Mutating an antibody Fv against a DUF1508 protein

Our target was a DUF1508 domain-containing protein from Hyphomicrobiales, and the sequence used here may represent just one domain of it. The site lay mainly along a helical stretch, where acidic and basic side chains were interspersed with small hydrophobic patches.

The target sequence was: MVSMIVFKPNPHALRVTPSAKEPGRFDWSIARDGVVVRQSVRSFGSEGASEADGDVAFREITARWQSAR

The starting binder, an antibody Fv, was: VH: EVQLVQSGAEVKKPGESLKISCKGSGYDVTNYWIGWVRQMPGKGLEWMGDILLLISFTTYSEKFKVQVTISADKSISTAYLQWSSLKASDTAMYYCAREKTFRESLGLYILDYWGQGTLVTVSS VL: DIVMTQTPLSLSVTPGQPASISCRSSQSLLYDGDNNGLHWYLQKPGQSPQLLIYKASNRFSGVPDRFSGSGSGTDFTLKISRVEAEDVGVYYCSQGTEFPFTFGQGTKVEIK

Backbone model:
């Protein structure tokens, strides 16, 4: 028998931050265990727009992680 | 003010198709997910899936994935829930709700504003 | 799927008395070390559900301070310090941390 399977909490975190390259715009990044593993390829005109784009990526990466555990 | 307005009640027969709608207003509708929640008569709440209107990206509960289609028309701020062939067991109240996340905990969601519900009755 | 279990399923309360509803999840709802993805909704008779408490203990806009939430991980509690007639309905706990989002069975609160 294999070892007991323990469900690990989702290690991913999505963040929206002001863009350093484009003042007044917003970027997103996704970290896994504190290390950035994906980030926006363009900036967004509002926090909400950046969140929406980042949410899609977040759902994709966490779905992949959920199915592999 | 945030509002979600759903299409009216439906009485259908088994085998018929149906498309119900949820129109959002009072906020930046295309940048939010709209979720669909079923409540069977006398029962609790079941999340069915959602859609991000901006790009029509959908997430489905596995239970409902092959039973319904979730779609949107962002030009009119409207999400849809659709059946190709209704069953008597589809008789339920269907709610739409706006899904919101938090800046300090992005990716954690609530359903903060709900539509009034669309009663779907499927009977012979 | 995360299973949400509420107790009791029905509660009959004298007006002005406290009420307490328990919710247990089949796995931890601790999202990022500090935030619990546990929420409470109220569905009043004939109405849509409305958000009461989010992230275990935060009152949503317009929710009276007689409602409070507590707990962490897998065990959570909603308390109403003094039940009023307008508080009748079905209370649902829900998790918003993992797809599919899931709800408890509901707790029907009535005035006796």
């Amino acid at each position: 028998m294999v070892s007991m399977i323990v469900f690990k909490p989702n290690p991913h975190a999505l963040r929206v931050t002001p863009s350093a390259k484009e003042p007044g715009r917003f970027d997103w990044s996704i970290a896994r265990d504190g290390v950035v593993v994906r980030q926006s390829v363009r900036s967004f005109g509002s926090e909400g727009a950046s969140e929406a784009d980042g949410d899609v990526a977040f759902r994709e990466i966490t779905a992949r992680w959920q199915s592999a555990r | 003010e945030v509002q979600l307005v759903q299409s009216g009640a439906e009485v259908k027969k088994p085998g018929e198709s149906l498309k119900i709608s949820c129109k959002g207003s009072g906020y930046d509708v295309t940048n939010y997910w709209i979720g669909w929640v079923r409540q069977m008569p006398g029962k609790g709440l079941e999340w069915m899936g959602d859609i991000l209107l901006l790009i029509s990206f959908t997430t489905y509960s596995e239970k409902f994935k092959v039973q319904v289609t979730i779609s949107a028309d962002k030009s009119i701020s409207t999400a849809y829930l659709q059946w190709s062939s209704l069953k008597a067991s589809d008789t339920a109240m269907y709610y739409c709700a706006r899904e919101k996340t938090f800046r300090e905990s992005l990716g954690l969601y609530i359903l903060d504003y709900w539509g009034q519900g669309t009663l779907v009755t499927v009977s012979s | 799927d995360i299973v949400m279990t509420q107790t009791p399923l029905s509660l009959s309360v004298t007006p002005g008395q406290p009420a307490s509803i328990s919710c247990r999840s089949s796995q931890s709802l601790l999202y990022d070390g500090d935030n619990n993805g546990l929420h409470w909704y109220l569905q009043k008779p004939g109405q849509s559900p409305q958000l009461l408490i989010y992230k275990a203990s935060n009152r949503f806009s317009g929710v009276p301070d007689r409602f409070s939430g507590s707990g962490s991980g897998t065990d959570f509690t909603l308390k109403i310090s003094r039940v009023e007639a307008e508080d009748v309905g079905v209370y649902y706990c829900s998790q918003g941390t993992e797809f599919p989002f899931t709800f408890g069975q509901g707790t029907k609160v009535e005035i006796k």

Every structure I describe, and every gain, loss or tie, was computed rather than measured. Binder residues are labelled VH or VL, and numbering runs sequentially along each chain instead of following an antibody scheme. A script chose the mutations and applied them to the best design at that point, which I call the parent sequence.

In the starting model, much of the binder converged on target Arg59. VH Asp50 and VH Glu99 formed salt bridges with it, VH Thr59 hydrogen-bonded to it, and VH Trp33, VH Tyr109 and VL Phe99 lay against it. Toward one end of the site, VH Arg103 paired with target Glu47, and toward the other, VL Glu98 paired with target Arg69.

We began with VL E98A, in CDR-L3. For this variant, the interface with the target was predicted to bind worse, so the parent sequence stayed. The glutamate had rested against target Gln66 while forming its salt bridge with Arg69. Alanine has neither that reach nor that charge, which plausibly explains the loss, although the variant gave no reliable model of the complex.

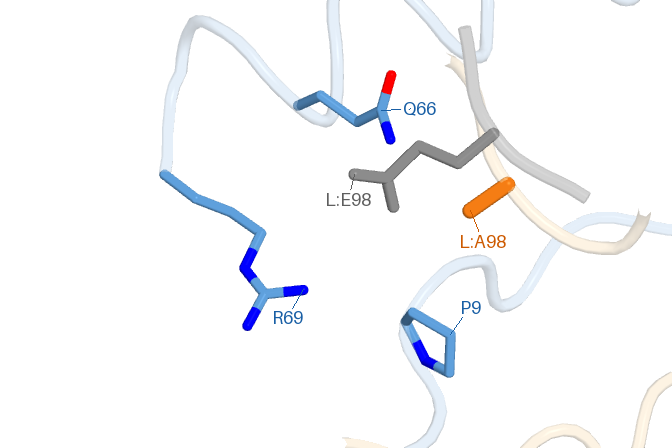
VL E98A is shown with the old side chain in gray, the new one in orange, and target Pro9, Gln66 and Arg69 in blue. Throughout, dashed lines are the polar contacts of just the one model drawn; the text counts only contacts that most of the models share.

Combining VH N31D, in CDR-H1, with VL E98A was a predicted loss for binding, and both were discarded. VH Asn31 had only grazed target Gly48, Ala49 and Ala52, a surface that offers an aspartate no positive partner. Neither new residue could be placed with confidence. Since VL E98A was unfavorable alone, we cannot assign any of the damage to the aspartate.

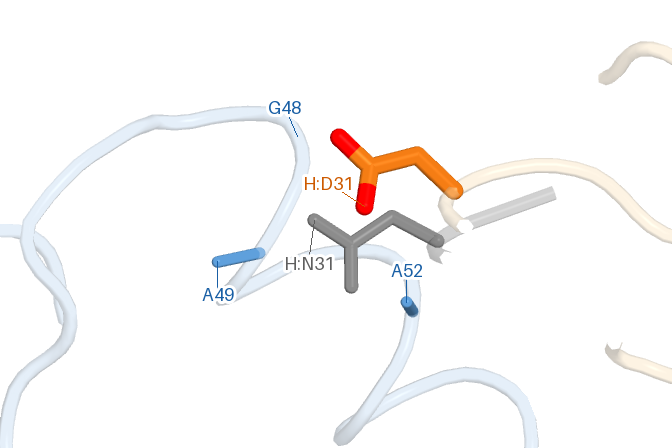
VH N31D is shown with target Gly48, Ala49 and Ala52.

Computationally, the binder carrying VH T101W, in CDR-H3, bound comparably to the parent sequence. Threonine had hardly reached target Glu51, whereas tryptophan lay against both Glu51 and Ala52, and VH Tyr109 gained packing with target Asp55. The extra contact brought no clear benefit, for reasons the model left open, and the mutation was not kept.

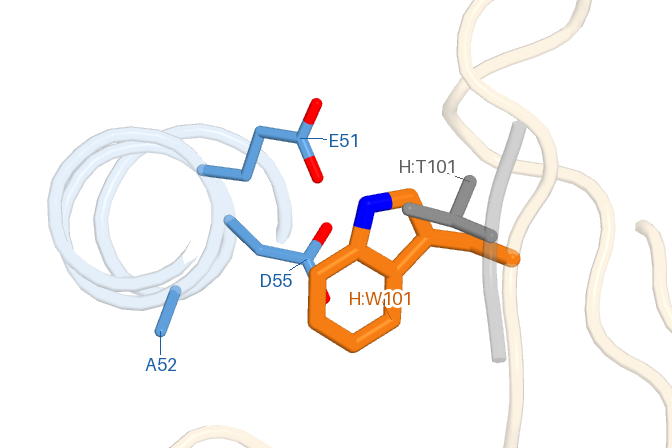
VH T101W is shown with target Glu51, Ala52 and Asp55.

For the VL E98Y variant, the modelled binding was worse, and glutamate stayed. There was no dependable structure to show what the tyrosine did. It has ample bulk, but like alanine it cannot form a salt bridge with target Arg69. With both a small and a large neutral replacement faring poorly, I would infer that the charge mattered.

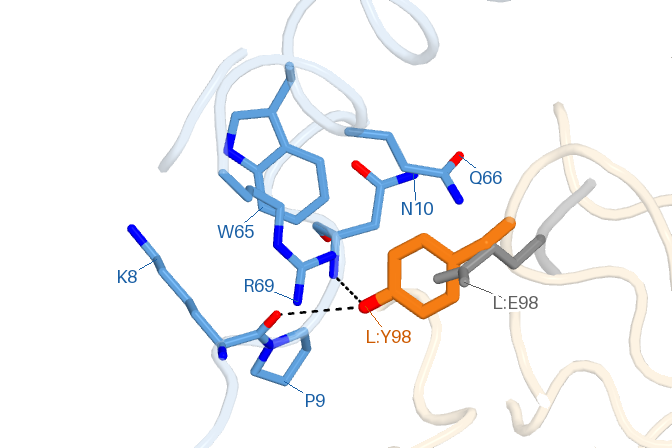
VL E98Y is shown with target residues including Trp65, Gln66 and Arg69.

The CDR-H2 pair VH L52F and VH F57A came out as a computed loss for binding and was set aside. The leucine had contacted target Ala52, and the phenylalanine had covered target Val56 and Glu60. Crowding at the first position or lost packing at the second could have been responsible, but the binding geometry was uncertain and this variant did not separate the two.

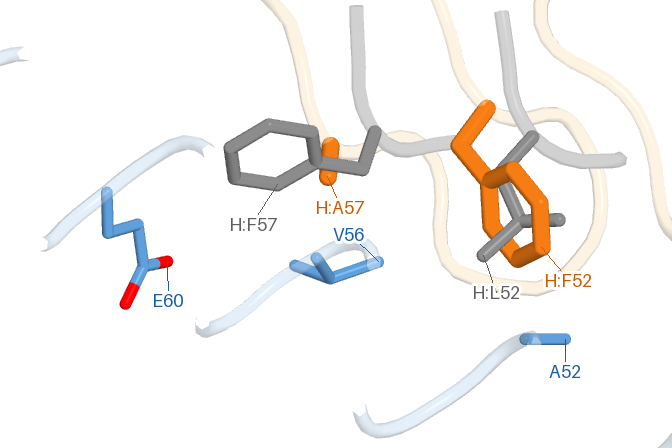
VH L52F and VH F57A are shown with target Ala52, Val56 and Glu60.

With VH W33N in CDR-H1 and VH L106F in CDR-H3, the binder was predicted to bind about as well as the parent sequence. Tryptophan had spread across target Asp55, Val56 and Arg59, while asparagine made a hydrogen bond to Asp55. At VH position 106, leucine had touched target Leu14, Arg15, Val16 and Glu51, while phenylalanine met Leu14, Asp55 and Phe58. Packing also appeared between VH Tyr109 and target Asp55, and between VL Tyr31 and target Asn10. Gains may have offset losses, and neither mutation was carried forward.

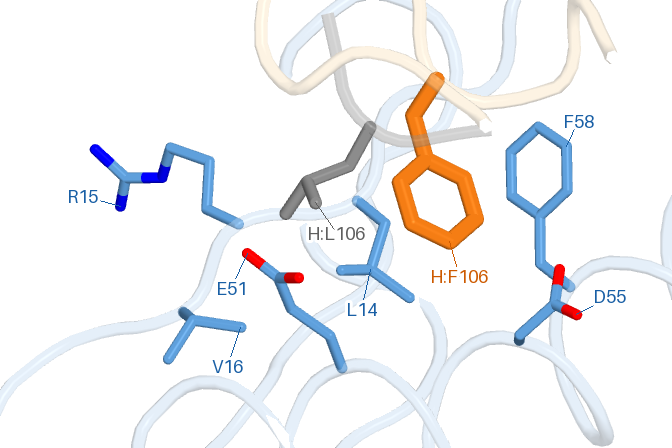
VH L106F is shown with target Leu14, Arg15, Val16, Glu51, Asp55 and Phe58.

For the VH G107S variant, in CDR-H3, the predicted interface was weaker, so glycine remained. It had made only glancing contact with target Phe58, and the serine could not be positioned reliably, so contacts do not explain the result. Glycine fits tight spaces and permits unusual backbone angles, and the loop may have relied on either property.

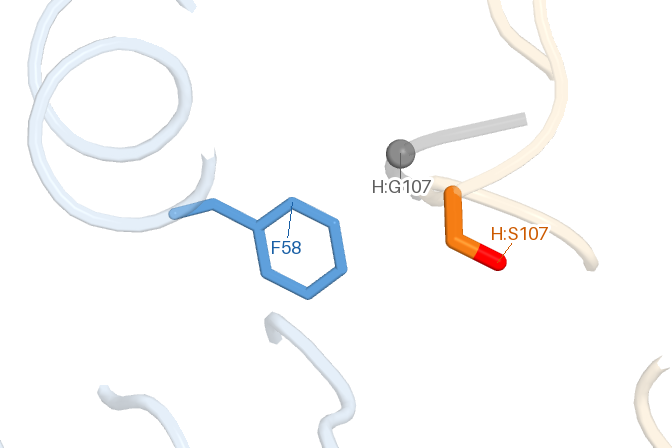
VH G107S is shown with target Phe58.

VH T101Y was a loss for predicted binding and was dropped. It put an aromatic ring where threonine had just brushed target Glu51, and no trustworthy complex emerged. Size alone is a poor explanation, because the larger tryptophan had been tolerated here. The two aromatic residues were evidently not interchangeable in the models.

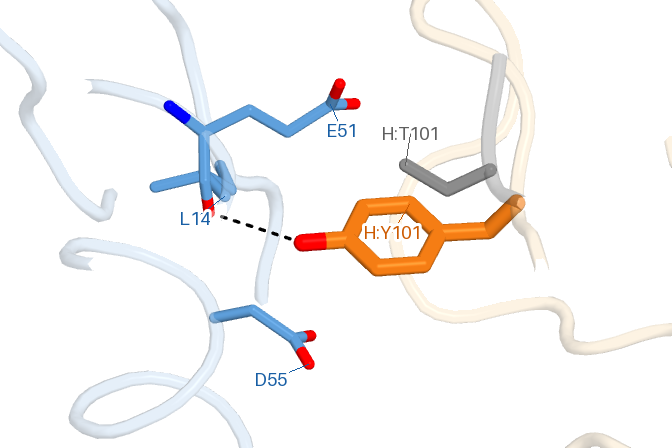
VH T101Y is shown with target Leu14, Glu51 and Asp55.

In the calculations, the binder carrying VH L52W and VH G107Y bound less favorably than the parent sequence, which was retained. Large rings replaced the leucine against target Ala52 and the glycine near target Phe58, and the resulting arrangement was unresolved. Both positions may have been short of room. That fits the earlier variants, though VH position 52 had changed only alongside another mutation.

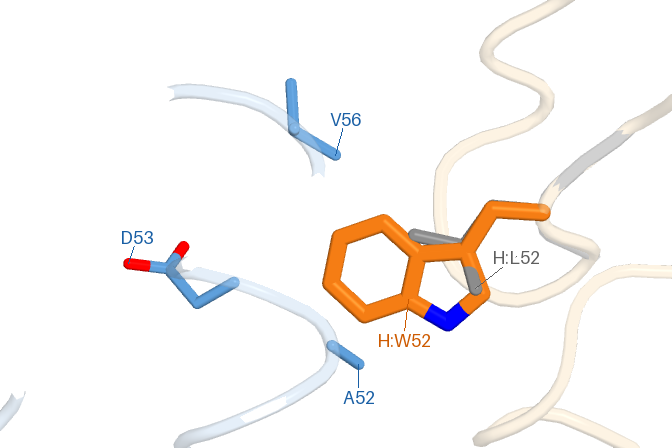
VH L52W is laid onto the parent sequence's pose, with target Ala52, Asp53 and Val56.

For the variant combining VH N31T with VH Y109Q, the interface was predicted to bind far better, and this became the parent sequence. In CDR-H1, threonine settled against target Gly48, where asparagine had made only faint contact. A short, branched side chain can suit the exposed backbone at a helical glycine. In CDR-H3, tyrosine had hydrogen-bonded to target Asp55 and leaned on Arg59, yet glutamine kept no consistent contact.

The changes spread beyond those positions. VH Leu54 gained packing with target Ala49, and VH Phe102 took over from VH Leu106 against target Leu14 and Glu51, while VH Arg103 lost its packing with target Glu47. The benefit may therefore have come from a broader resettling of the loops, and neither mutation can claim it alone.

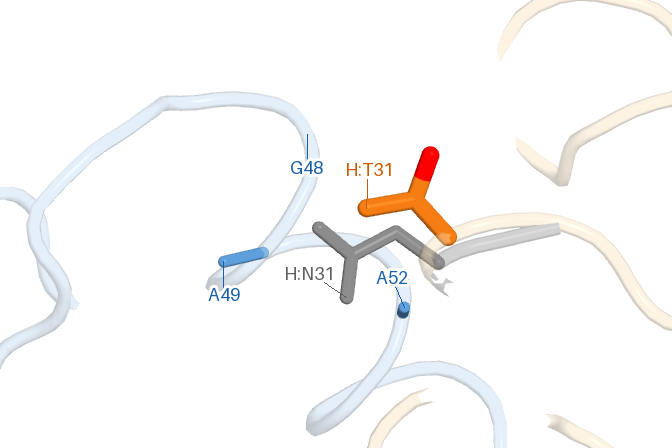
VH N31T is shown with target Gly48, Ala49 and Ala52.

VH W33Y together with VL D32I, in CDR-L1, was a large computed loss for binding and was rejected. In the new parent sequence, VH Trp33 hydrogen-bonded to target Asp55 and lay against Val56 and Arg59. Tyrosine kept only the Arg59 contact. The VL aspartate had skimmed target Pro9 and Asn10, and isoleucine similarly skimmed Asn10 and His12. Elsewhere, VL Tyr31 lost a backbone-to-backbone hydrogen bond with target Asn10, and VH Thr31 and VH Leu54 lost their packing. New contacts from VH Arg103 to target Glu47 and from the VL Phe99 backbone to target Gln66 apparently did not compensate.

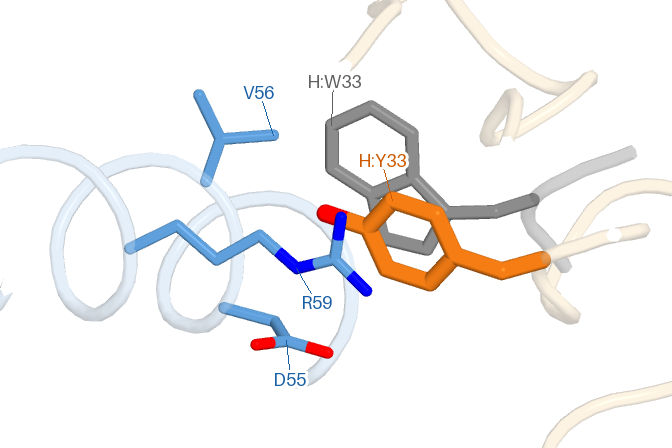
VH W33Y is shown with target Asp55, Val56 and Arg59.

Computationally, the binder carrying VH T31N and VL E98Y bound much less favorably than the parent sequence, and it went no further. It gave up the threonine against target Gly48 and the glutamate that engaged target Gln66 and Arg69, leaving no well-defined complex. VL E98Y had already been unfavorable alone, so the cost of restoring the asparagine remained unknown.

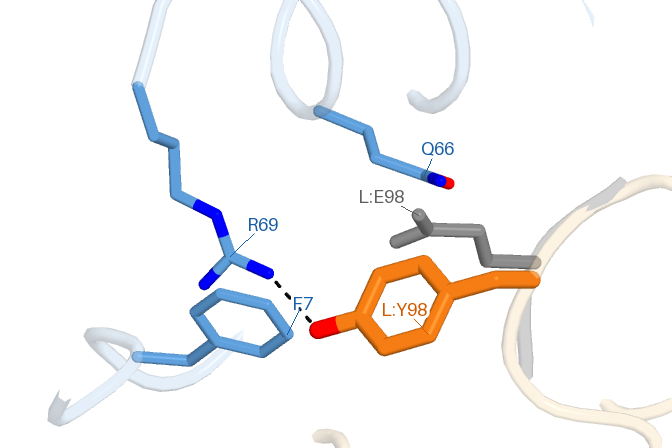
VL E98Y is shown with target Phe7, Gln66 and Arg69.

For the variant with VL Y31L in CDR-L1 and VL F99D in CDR-L3, predicted binding was far worse, and the parent sequence stood. The tyrosine had held target Asn10 through backbone and side-chain hydrogen bonding, and the phenylalanine had flanked target Arg59. Leucine has no polar side-chain group, and aspartate would bring more negative charge to an arginine already paired with VH Asp50 and VH Glu99. Either could have hurt, but the model was too uncertain to say.

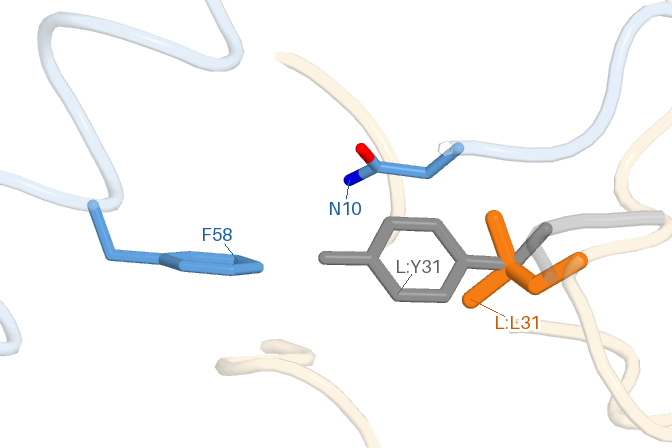
VL Y31L is laid onto the parent sequence's pose, with target Asn10 and Phe58.

VH W33F with VL D32I amounted to a large predicted loss, and neither was kept. Phenylalanine, which lacks tryptophan's ring NH, retained packing with target Arg59 but lost Val56 and the hydrogen bond to Asp55. The isoleucine now pressed against target Asn10, while VL Tyr31 lost its hydrogen bonds to that residue and VL Thr97 lost a backbone hydrogen bond to target Gln66. Notice that both aromatic replacements of VH Trp33 came with VL D32I, so the fault could lie in either chain.

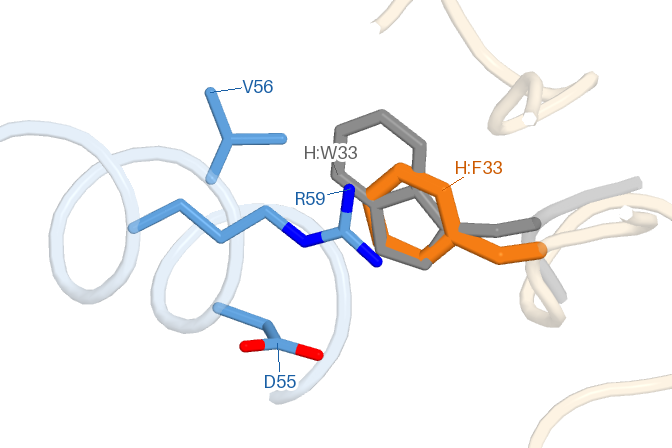
VH W33F is shown with target Asp55, Val56 and Arg59.

The binder carrying VH I55R, in CDR-H2, was computed to bind more favorably than the parent sequence and replaced it. Isoleucine had scarcely touched target Val56. Arginine lay against that valine and reached target Asp53 to form a salt bridge. This mutation came alone, so it earns the credit, probably because its long side chain delivered a positive charge to an acid that isoleucine could not engage.

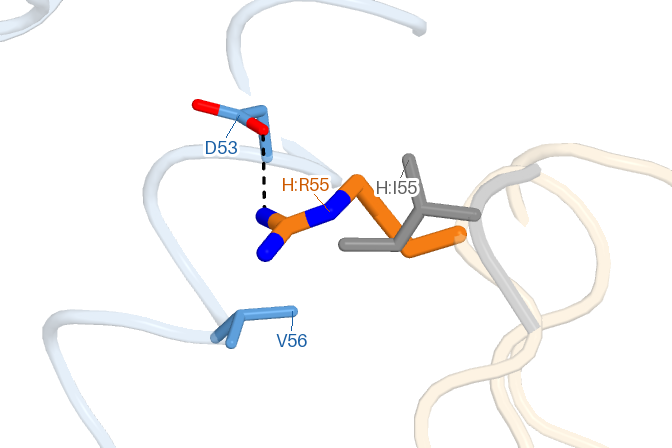
VH I55R is shown with target Asp53 and Val56.

For the variant with VH F57A and VL F99M, the modelled interface bound better, and both mutations were carried forward. Alanine still contacted target Val56, and methionine still lay against target Arg59, just as the phenylalanines had. Smaller or more flexible side chains may have eased the fit, but the unchanged partners do not explain the gain. VH F57A had earlier been part of an unfavorable pair, with a different companion and a different parent sequence, which cautions against judging a mutation from one combination.

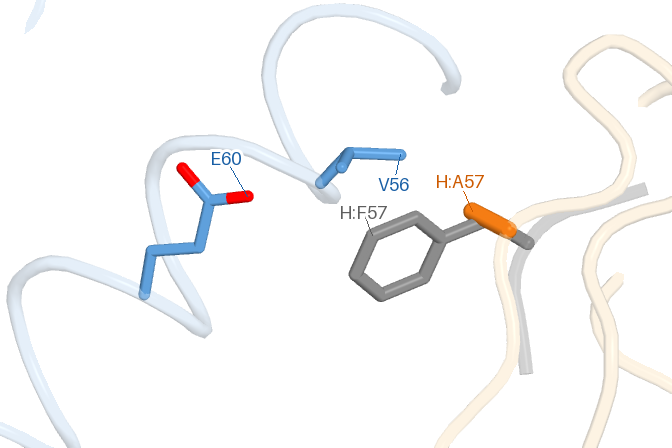
VH F57A is shown with target Val56 and Glu60.

That variant was the best of the series, with a confidently modelled interface and far better predicted binding than the start. It carried VH N31T, VH I55R, VH F57A, VH Y109Q and VL F99M.

Its sequence was: VH: EVQLVQSGAEVKKPGESLKISCKGSGYDVTTYWIGWVRQMPGKGLEWMGDILLLRSATTYSEKFKVQVTISADKSISTAYLQWSSLKASDTAMYYCAREKTFRESLGLQILDYWGQGTLVTVSS VL: DIVMTQTPLSLSVTPGQPASISCRSSQSLLYDGDNNGLHWYLQKPGQSPQLLIYKASNRFSGVPDRFSGSGSGTDFTLKISRVEAEDVGVYYCSQGTEMPFTFGQGTKVEIK

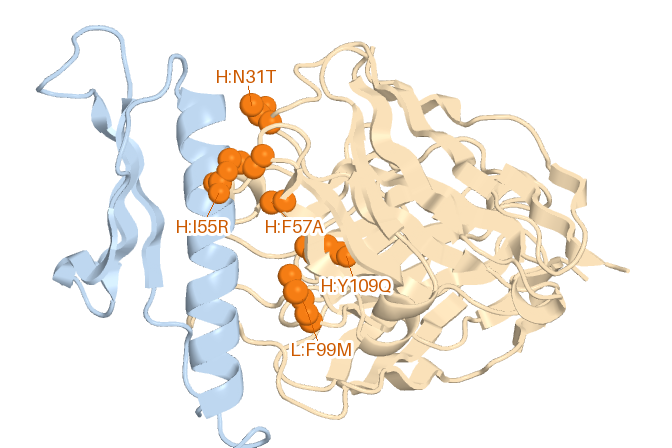
The whole final complex is shown with the target in pale blue, the binder in pale orange, and side chains that differ from the start as orange spheres.

So what did this target want from a binder? The predictions favored complementary charges along the site. The most direct evidence supported an acid at VL position 98 for target Arg69 and an arginine at VH position 55 for target Asp53. The final model also placed VH Asp50, Thr59 and Glu99 around target Arg59, and VH Arg103 with target Glu47 and Glu51, although those binder positions were never varied.

Around these charges, the favored design used compact packing: threonine at VH position 31 and leucines at VH positions 52 and 54 against the target's Gly48, Ala49 and Ala52 patch, alanine at VH position 57 against target Val56, and methionine at VL position 99 against target Arg59. VH Phe102 covered target Leu14 and Phe58, while VH position 109 needed no direct contact. VH Trp33 and VL Tyr31 combined packing with hydrogen bonds, to target Asp55 and Asn10 respectively.

The predictions argued against neutralizing VL Glu98, enlarging VH Gly107 or putting tyrosine at VH position 101. More tentatively, because the mutations came in pairs, they disfavored aromatic rings at VH position 52, tyrosine or phenylalanine at VH position 33 alongside isoleucine at VL position 32, and leucine at VL position 31 alongside aspartate at VL position 99.